# Side-chain preferences at a nanobody interface with a DUF1934 protein

The target is a DUF1934 domain-containing protein from a Halanaerobiaceae bacterium: MKRKIALSIRNEQDFGQDNTDLLEYKTVAFLYKKNEQYYILYPDENYNGARTYIKIQPEEESIIIYRYEPELQQSFRSGRTTTGRLETPYGIFNLEIDTRSLEIDLDKGELVLRYRLYLEGKYICLNYLKISWDIL

The starting binder is a nanobody (VHH): QVQLQESGGGLVQPGGSLRLSCAASGSRVSNYWMGWYRQPPGKQREWVATILPNGIIYYADSVKGRFAISRDNAKNTVYLQMNDLKPEDTAVYYCNAQSLYRSSWGQGTQVTVSS

Here is the predicted structure of the unmutated complex.
């Protein structure tokens, strides 16, 4: 079943030493349920409207966020470090994602993630990511 | 939201040098993959150089050895030193602040290399 939603994304990034950044936007998106999994498809307003999906696997406590172009693949698994990838003009970079906490509340329409991000083995930042939506 | 302002463009003879500046506000340049792109007349925008938060630098093959990207965190500014300029370097040069989750562009500065 396809549903139109109002999607809100807020990511607070902490680079350490009082160096922080806030990424925040709202967009219209679509929510699907397929094979006991949930998908949110949306344009990433912070990346020139790039086509993006969020795959939610509640039983596995797992989320995947995938942007098609430029390619960004991020996997999140509660209490685990996972790998991902980032496409750039100068090559494909490997990500590591240390998911410190992951909360999925499909009834409320909310995902809350706290994770450390590594690029080519080097620590980048701590992310506090909140994704929420309302059925339209 | 990071905002970017380029400056330093102009007209220069072949073999000359220019230094472009990209002043950032609203966030720190050290949080981003700071890059220079250029759009030659009638062509698509192309990547030139990038400096990562950890200081690693990448260059397009066409500019290696002639261009140098650098970053001054105290001034929140990124630079592109362009040496041995050629007519094919003529373009509007754009500063880009990129992370996994955001891509922000300046408005561009014109560089013209002509005899």
């Amino acid at each position: 079943m396809k549903r139109k939603i109002a999607l809100s994304i807020r990511n607070e990034q902490d680079f350490g030493q009082d160096n922080t950044d806030l990424l925040e936007y709202k967009t219209v998106a679509f929510l699907y349920k397929k094979n006991e999994q949930y998908y949110i498809l949306y344009p990433d307003e912070n990346y020139n409207g790039a086509r993006t999906y969020i795959k939610i696997q509640p039983e596995e406590e797992s989320i995947i966020i995938y942007r098609y172009e430029p390619e960004l693949q991020q996997s999140f698994r509660s209490g685990r470090t996972t790998t991902g990838r980032l496409e750039t003009p100068y090559g494909i970079f490997n990500l590591e994602i240390d998911t410190r906490s992951l909360e999925i509340d499909l009834d409320k329409g909310e995902l809350v993630l706290r994770y450390r991000l590594y690029l080519e083995g080097k620590y980048i930042c701590l992310n506090y990511l909140k994704i929420s939506w309302d059925i339209l | 939201q990071v905002q970017l302002q380029e400056s330093g463009g102009g007209l220069v003879q072949p073999g000359g040098s220019l230094r472009l500046s990209c002043a950032a506000s609203g966030s720190r340049v050290s949080n981003y993959w700071m890059g220079w792109y250029r759009q030659p007349p009638g062509k698509q925008r192309e990547w030139v150089a990038t400096i990562l938060p950890n200081g690693i630098i990448y260059y397009a093959d066409s500019v290696k050895g002639r261009f140098a990207i650098s970053r001054d965190n105290a001034k929140n500014t990124v630079y592109l030193q362009m040496n041995d300029l050629k007519p094919e370097d003529t373009a509007v040069y754009y500063c880009n602040a990129q992370s996994l989750y955001r891509s922000s562009w300046g408005q561009g500065t014109q560089v013209t290399v002509s005899s």

The site consists mainly of target strands, with a hydrophobic patch (Leu72, Leu86, Phe93, Leu95, Leu117, Leu119), a polar stretch (Asn19, Asp21) and loops bearing Tyr47 and Tyr90. All structures and binding effects described here are computed rather than measured. Numbering is sequential along each chain and follows no antibody scheme. Each variant is built on, and compared with, the working design, meaning the best binder so far.

## CDR1 and CDR3 near target Asp21 and Tyr47

The variant p.Asn31Ser/p.Ser99Asp/p.Ser103Gly ranks far lower than the start. Originally, Asn31 lies against target Phe15 and hydrogen-bonds to target Asn19, while both serines bond through their backbones to the target's Asn46–Tyr47 loop. The variant cannot be placed reliably, so its contacts are unknown.

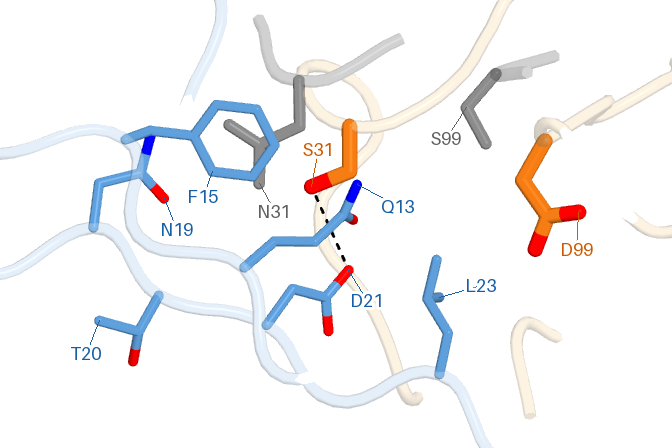
Substitutions p.Asn31Ser/p.Ser99Asp near target Phe15, Asn19 and Asp21, with old side chains gray, new ones orange and target residues blue. Dashes in these pictures mark polar contacts in a single prediction; only those that persist from model to model count as bonds in the text.

With p.Ser27Arg/p.Leu52Pro/p.Tyr58Trp, computed binding goes down. Arg27 turns a hydrogen bond to target Asp21 into a salt bridge, and Trp58 keeps the packing against target Tyr90 and Phe93. Pro52, like leucine, makes little contact. The cost may lie in CDR3, where Tyr101 leaves target Leu72.

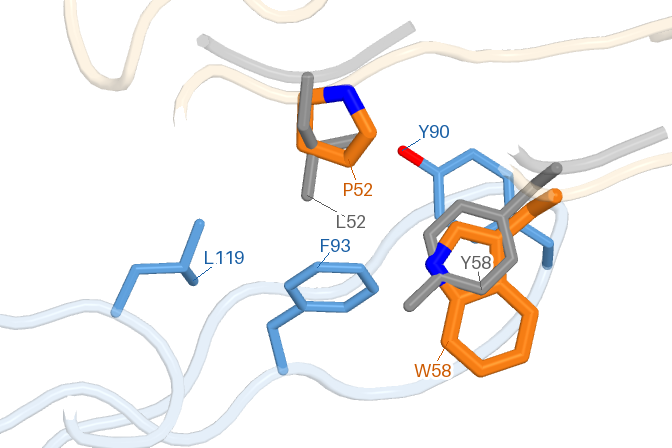
Substitutions p.Leu52Pro/p.Tyr58Trp beside target Tyr90, Phe93 and Leu119.

The pair p.Gln98Glu/p.Ser103Asn is predicted to strengthen binding and enters the working design. Glu98 retains the hydrogen bond to target Tyr47, and Asn103 still rests against that ring. The contacts do not explain the gain, particularly as Arg102 loses its salt bridge to target Asp21.

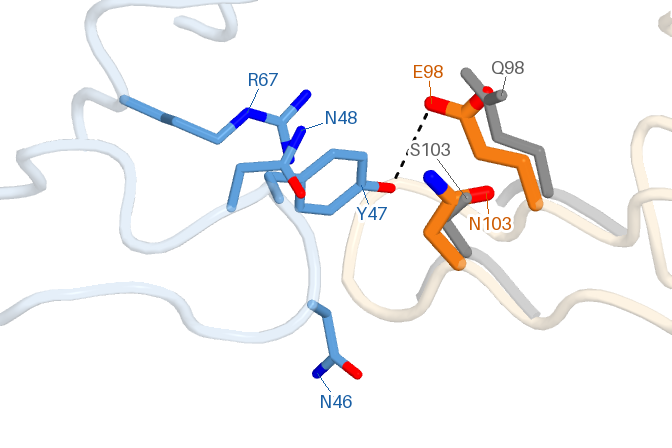
Substitutions p.Gln98Glu/p.Ser103Asn around target Asn46, Tyr47 and Arg67.

Next, p.Arg28Ser/p.Tyr32His/p.Leu52Phe is predicted to bind worse. Phe52 gains packing against target Tyr90, Phe93 and Leu119, but Ser28 only grazes target Asn19, and the shorter His32 loses the hydrogen bond to target Asp21. The CDR1 losses may outweigh the added hydrophobic contact.

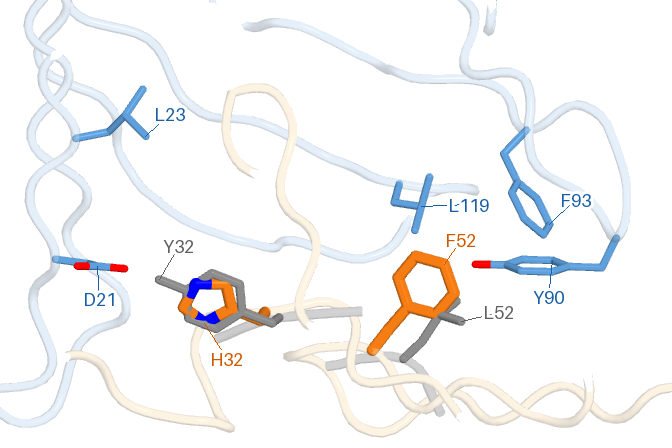
Substitutions p.Tyr32His/p.Leu52Phe with target Asp21, Tyr90 and Phe93.

Computed binding goes down for p.Ser27Gly/p.Leu100Tyr. Glycine removes the hydrogen bond to target Asp21. Tyr100 keeps target Leu86 and Leu117 and adds a backbone bond to target Tyr47, but loses target Leu72. Either substitution could be responsible.

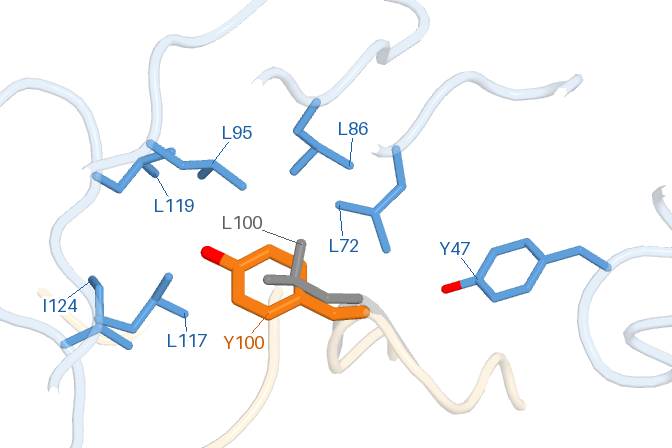
Substitution p.Leu100Tyr among target Tyr47, Leu72, Leu86 and Leu117.

The variant p.Tyr32Arg/p.Asn54Asp/p.Arg102Gln ranks higher and becomes the working design. Arg32 replaces a hydrogen bond to target Asp21 with a salt bridge, and Asp54 forms another with target Lys122, which asparagine scarcely touched. Gln102 stays against target Leu23, exchanging a bond to the backbone of target Glu24 for one from its own backbone to target Tyr47. Charge complementarity plausibly helps, although no substitution is tested alone.

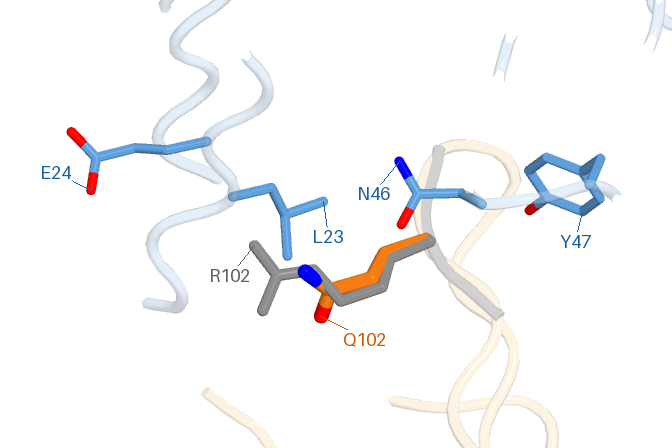
Substitution p.Arg102Gln near target Leu23, Glu24 and Tyr47.

Introducing p.Glu98Val/p.Gln102Trp is predicted to weaken binding. Valine cannot supply glutamate's hydrogen bond to target Tyr47, and the backbone bonds from binder residues 100–102 to that tyrosine also disappear. New packing of Trp102 against target Tyr25 apparently fails to compensate.

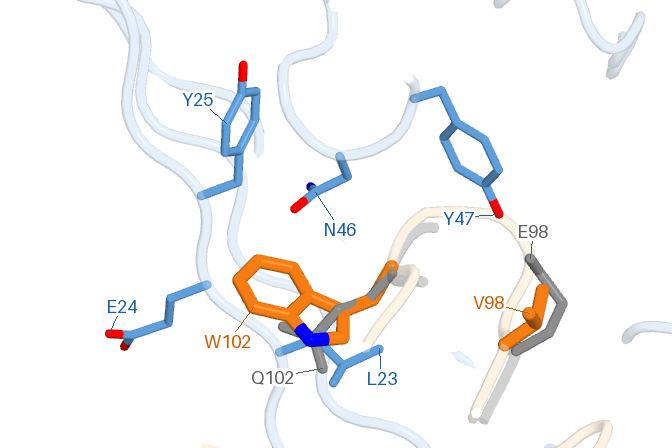
Substitutions p.Glu98Val/p.Gln102Trp beside target Leu23, Tyr25 and Tyr47.

The combination p.Arg32Leu/p.Asp54Asn/p.Leu100Phe ranks lower. Phe100 reaches more of the target's leucine patch than Leu100 does, but loses the backbone bonds to target Tyr47 and Arg67. The salt bridges to target Asp21 and Lys122 also vanish, suggesting that extra packing is a poor exchange for these polar contacts.

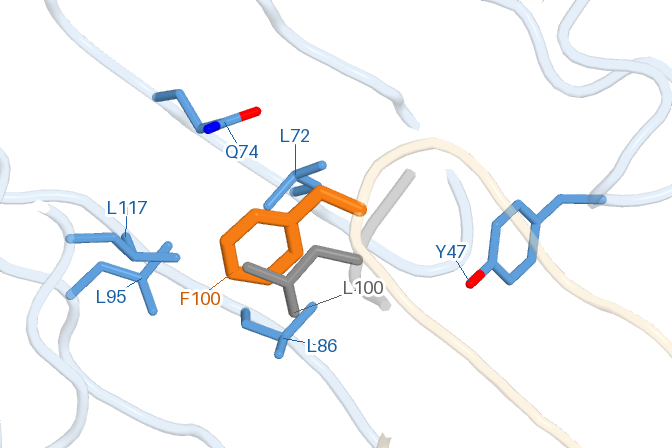
Substitution p.Leu100Phe among target Leu72, Leu86, Leu95 and Leu117.

## CDR2 and target Tyr90 and Phe93

With p.Arg32Thr/p.Tyr58Phe/p.Ser99Ala, computed binding goes down sharply. The substitutions remove the charge paired with target Asp21, the hydroxyl of the ring lying against target Tyr90 and Phe93, and a serine hydroxyl near target Gln13. No dependable complex emerges to show which matters most.

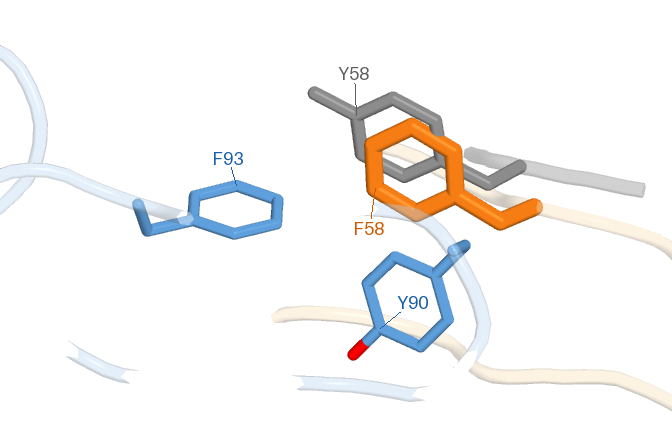
Substitution p.Tyr58Phe beside target Tyr90 and Phe93.

The variant p.Ser27Gly/p.Thr50Ala/p.Tyr58Leu is predicted to bind worse. Ala50 and Leu58 still meet target Tyr90, but leucine misses target Phe93, which the broader tyrosine reaches. Gly27 also forfeits the hydrogen bond to target Asp21, so the cost may be shared.

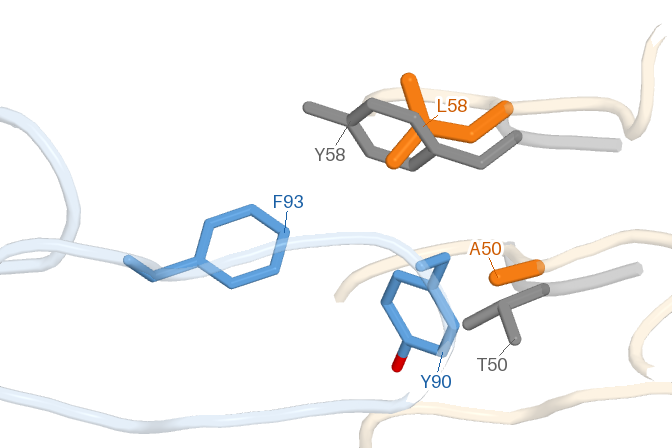
Substitutions p.Thr50Ala/p.Tyr58Leu with target Tyr90 and Phe93.

## The CDR3 tip and CDR2 along the target strands

The set p.Trp33Ile/p.Pro53His/p.Tyr101Arg ranks higher and is carried forward. Arg101 preserves tyrosine's hydrogen bonds to target Gln74 and Tyr115 and adds one to target Asn11, as suits a long side chain with several donors. His53 meets target Ile124, whereas proline had no stable partner. Ile33 largely gives up tryptophan's packing against target Leu86 and Leu119, while Leu100 gains target Leu72 and Leu95. The individual contributions remain unresolved.

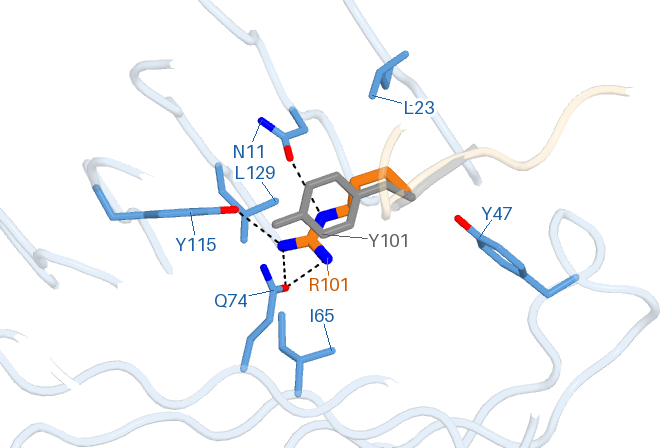
Substitution p.Tyr101Arg among target Asn11, Leu23, Gln74 and Tyr115.

The pair p.Thr50Glu/p.Leu52Lys is predicted to weaken binding greatly. In the working design, Thr50 rests against target Tyr90 and Leu52 against target Phe93. Burying charges beside these rings is probably costly, though the variant yields no reliable arrangement to confirm this.

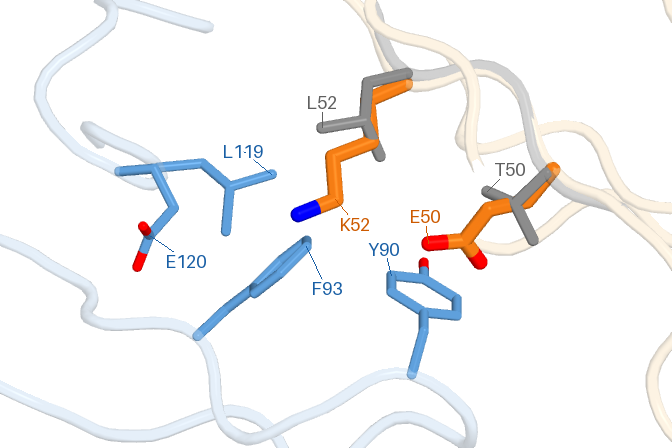
Substitutions p.Thr50Glu/p.Leu52Lys, overlaid on the working design's pose, near target Tyr90 and Phe93.

For p.Asn31Asp/p.Ser99Leu/p.Arg101Pro, computed binding goes down steeply. Pro101 touches target Ile65 but cannot reproduce arginine's hydrogen bonds to target Asn11, Gln74 and Tyr115. Asp31 loses the bond to target Asp21, possibly through charge repulsion. Although Leu99 gains packing against target Leu23, Glu98 separates from target Tyr47.

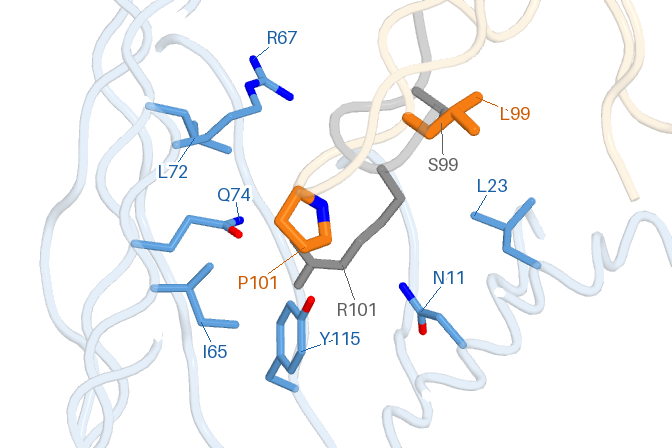
Substitutions p.Ser99Leu/p.Arg101Pro near target Leu23, Ile65 and Gln74.

The variant p.Arg28Gln/p.Leu52Ile/p.Leu100Phe ranks lower. Ile52 keeps target Phe93, but Gln28 only brushes target Asn19. Phe100 shifts from target Leu72 and Leu95 to target Leu117 and Leu119 and loses its backbone bond to target Tyr47, suggesting that a ring seats this loop less well.

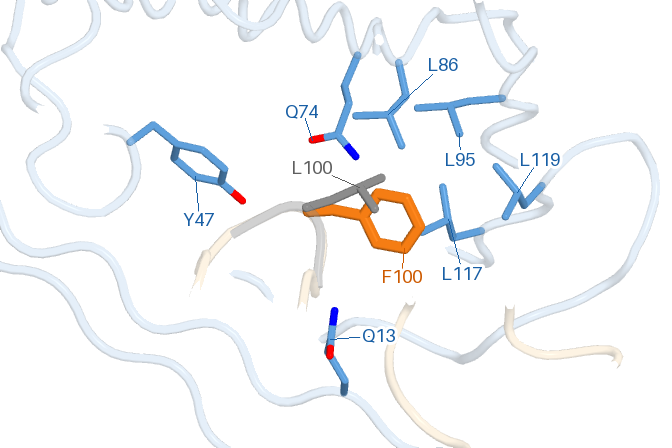
Substitution p.Leu100Phe with target Tyr47, Leu86, Leu117 and Leu119.

A binder carrying p.Asn31Ser/p.Leu52Pro/p.Arg101Pro is predicted to bind far worse. Ser31 keeps target Phe15 but lacks the hydrogen bonds to target Asn19 and Asp21, and Pro52 leaves target Phe93. Pro101 again trades arginine's polar network for contact with target Ile65, so every CDR loses interactions.

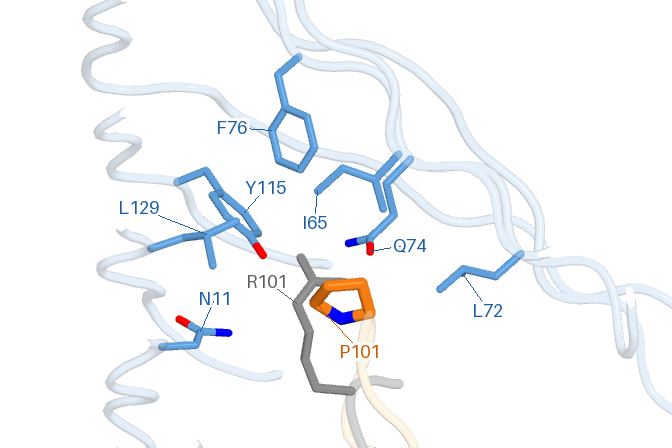
Substitution p.Arg101Pro among target Asn11, Ile65, Gln74 and Tyr115.

With p.Leu52Met/p.Glu98Trp/p.Gln102Trp, computed binding goes down. Each new side chain broadens its packing, and Trp98 even keeps a hydrogen bond to target Tyr47. However, Trp102 now lies against target Asn11 and Leu23 while Arg101 loses its packing there and its backbone bond to target Tyr47, which suggests competition between neighbours.

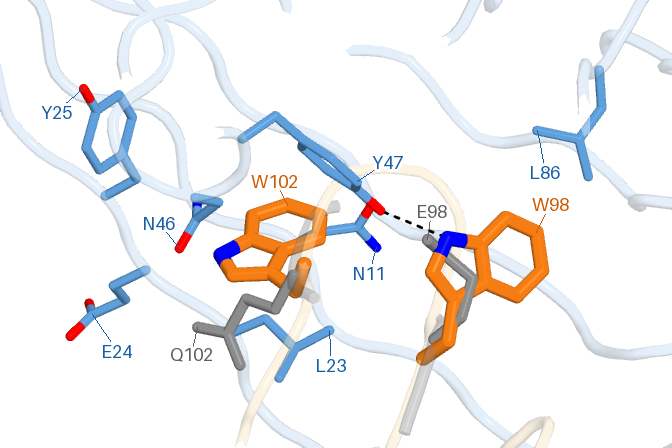
Substitutions p.Glu98Trp/p.Gln102Trp near target Asn11, Leu23, Tyr47 and Leu86.

The pair p.His53Tyr/p.Arg101Trp leaves computed binding about unchanged, and the working design is retained. Tyr53 keeps target Ile124 and adds target Leu119. Trp101 replaces arginine's hydrogen bonds with packing against target Ile9, Leu23, Ile65 and Leu129, so this pocket appears to accept either polar or hydrophobic contact from a large residue.

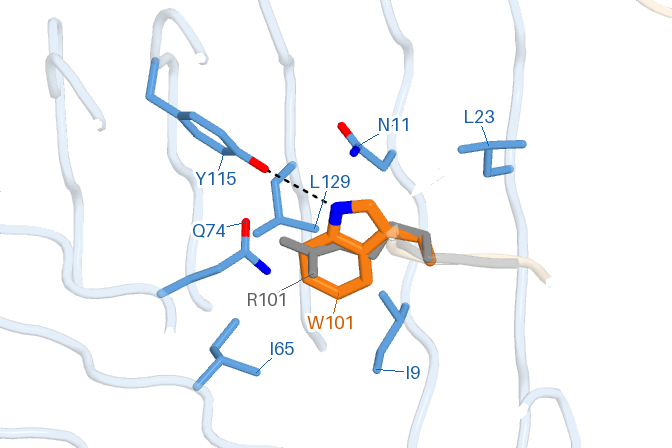
Substitution p.Arg101Trp among target Ile9, Leu23, Ile65 and Leu129.

## The interface as a whole

The best design overall carries p.Tyr32Arg/p.Trp33Ile/p.Pro53His/p.Asn54Asp/p.Gln98Glu/p.Tyr101Arg/p.Arg102Gln/p.Ser103Asn. It is predicted to bind far better than the start, with a confidently modelled interface.

Its sequence is: QVQLQESGGGLVQPGGSLRLSCAASGSRVSNRIMGWYRQPPGKQREWVATILHDGIIYYADSVKGRFAISRDNAKNTVYLQMNDLKPEDTAVYYCNAESLRQNSWGQGTQVTVSS

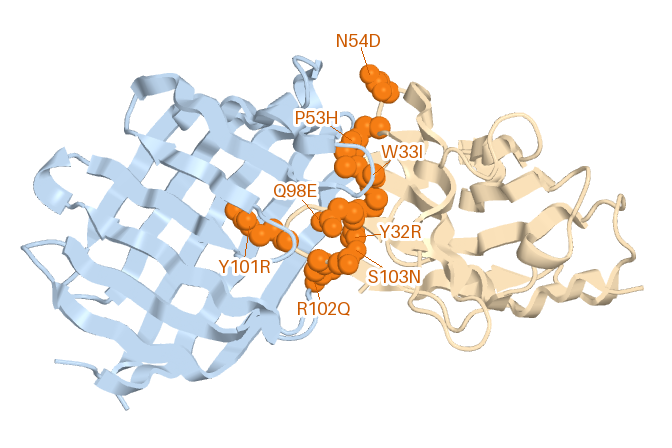
The final complex, with the target pale blue, the binder pale orange and side chains that differ from the start shown as orange spheres.

Because every variant combines substitutions, preferences at single positions are inferences. In CDR1, the predictions favor hydrogen bonding from Ser27 and Asn31 and a positive Arg32 around target Asp21, with Arg28 against target Asn19. In CDR2, they favor an acidic Asp54 opposite target Lys122, and uncharged Thr50, Leu52 and aromatic Tyr58 over target Tyr90 and Phe93, alongside framework Trp47.

In CDR3, they favor Glu98 and a backbone positioned to bond with target Tyr47, a small polar Ser99, and aliphatic Leu100 in the leucine patch. Binder position 101 suits a large residue, either arginine reaching target Asn11, Gln74 and Tyr115 or tryptophan filling the adjacent hydrophobic space, with glutamine beside it at 102.

The predictions disfavor proline at binder positions 52 and 101, charges at 50 and 52 together, aromatic rings at 100 and tryptophan at 102. Added packing generally fails to raise computed binding when it comes with the loss of polar contacts to target Asp21 or Tyr47.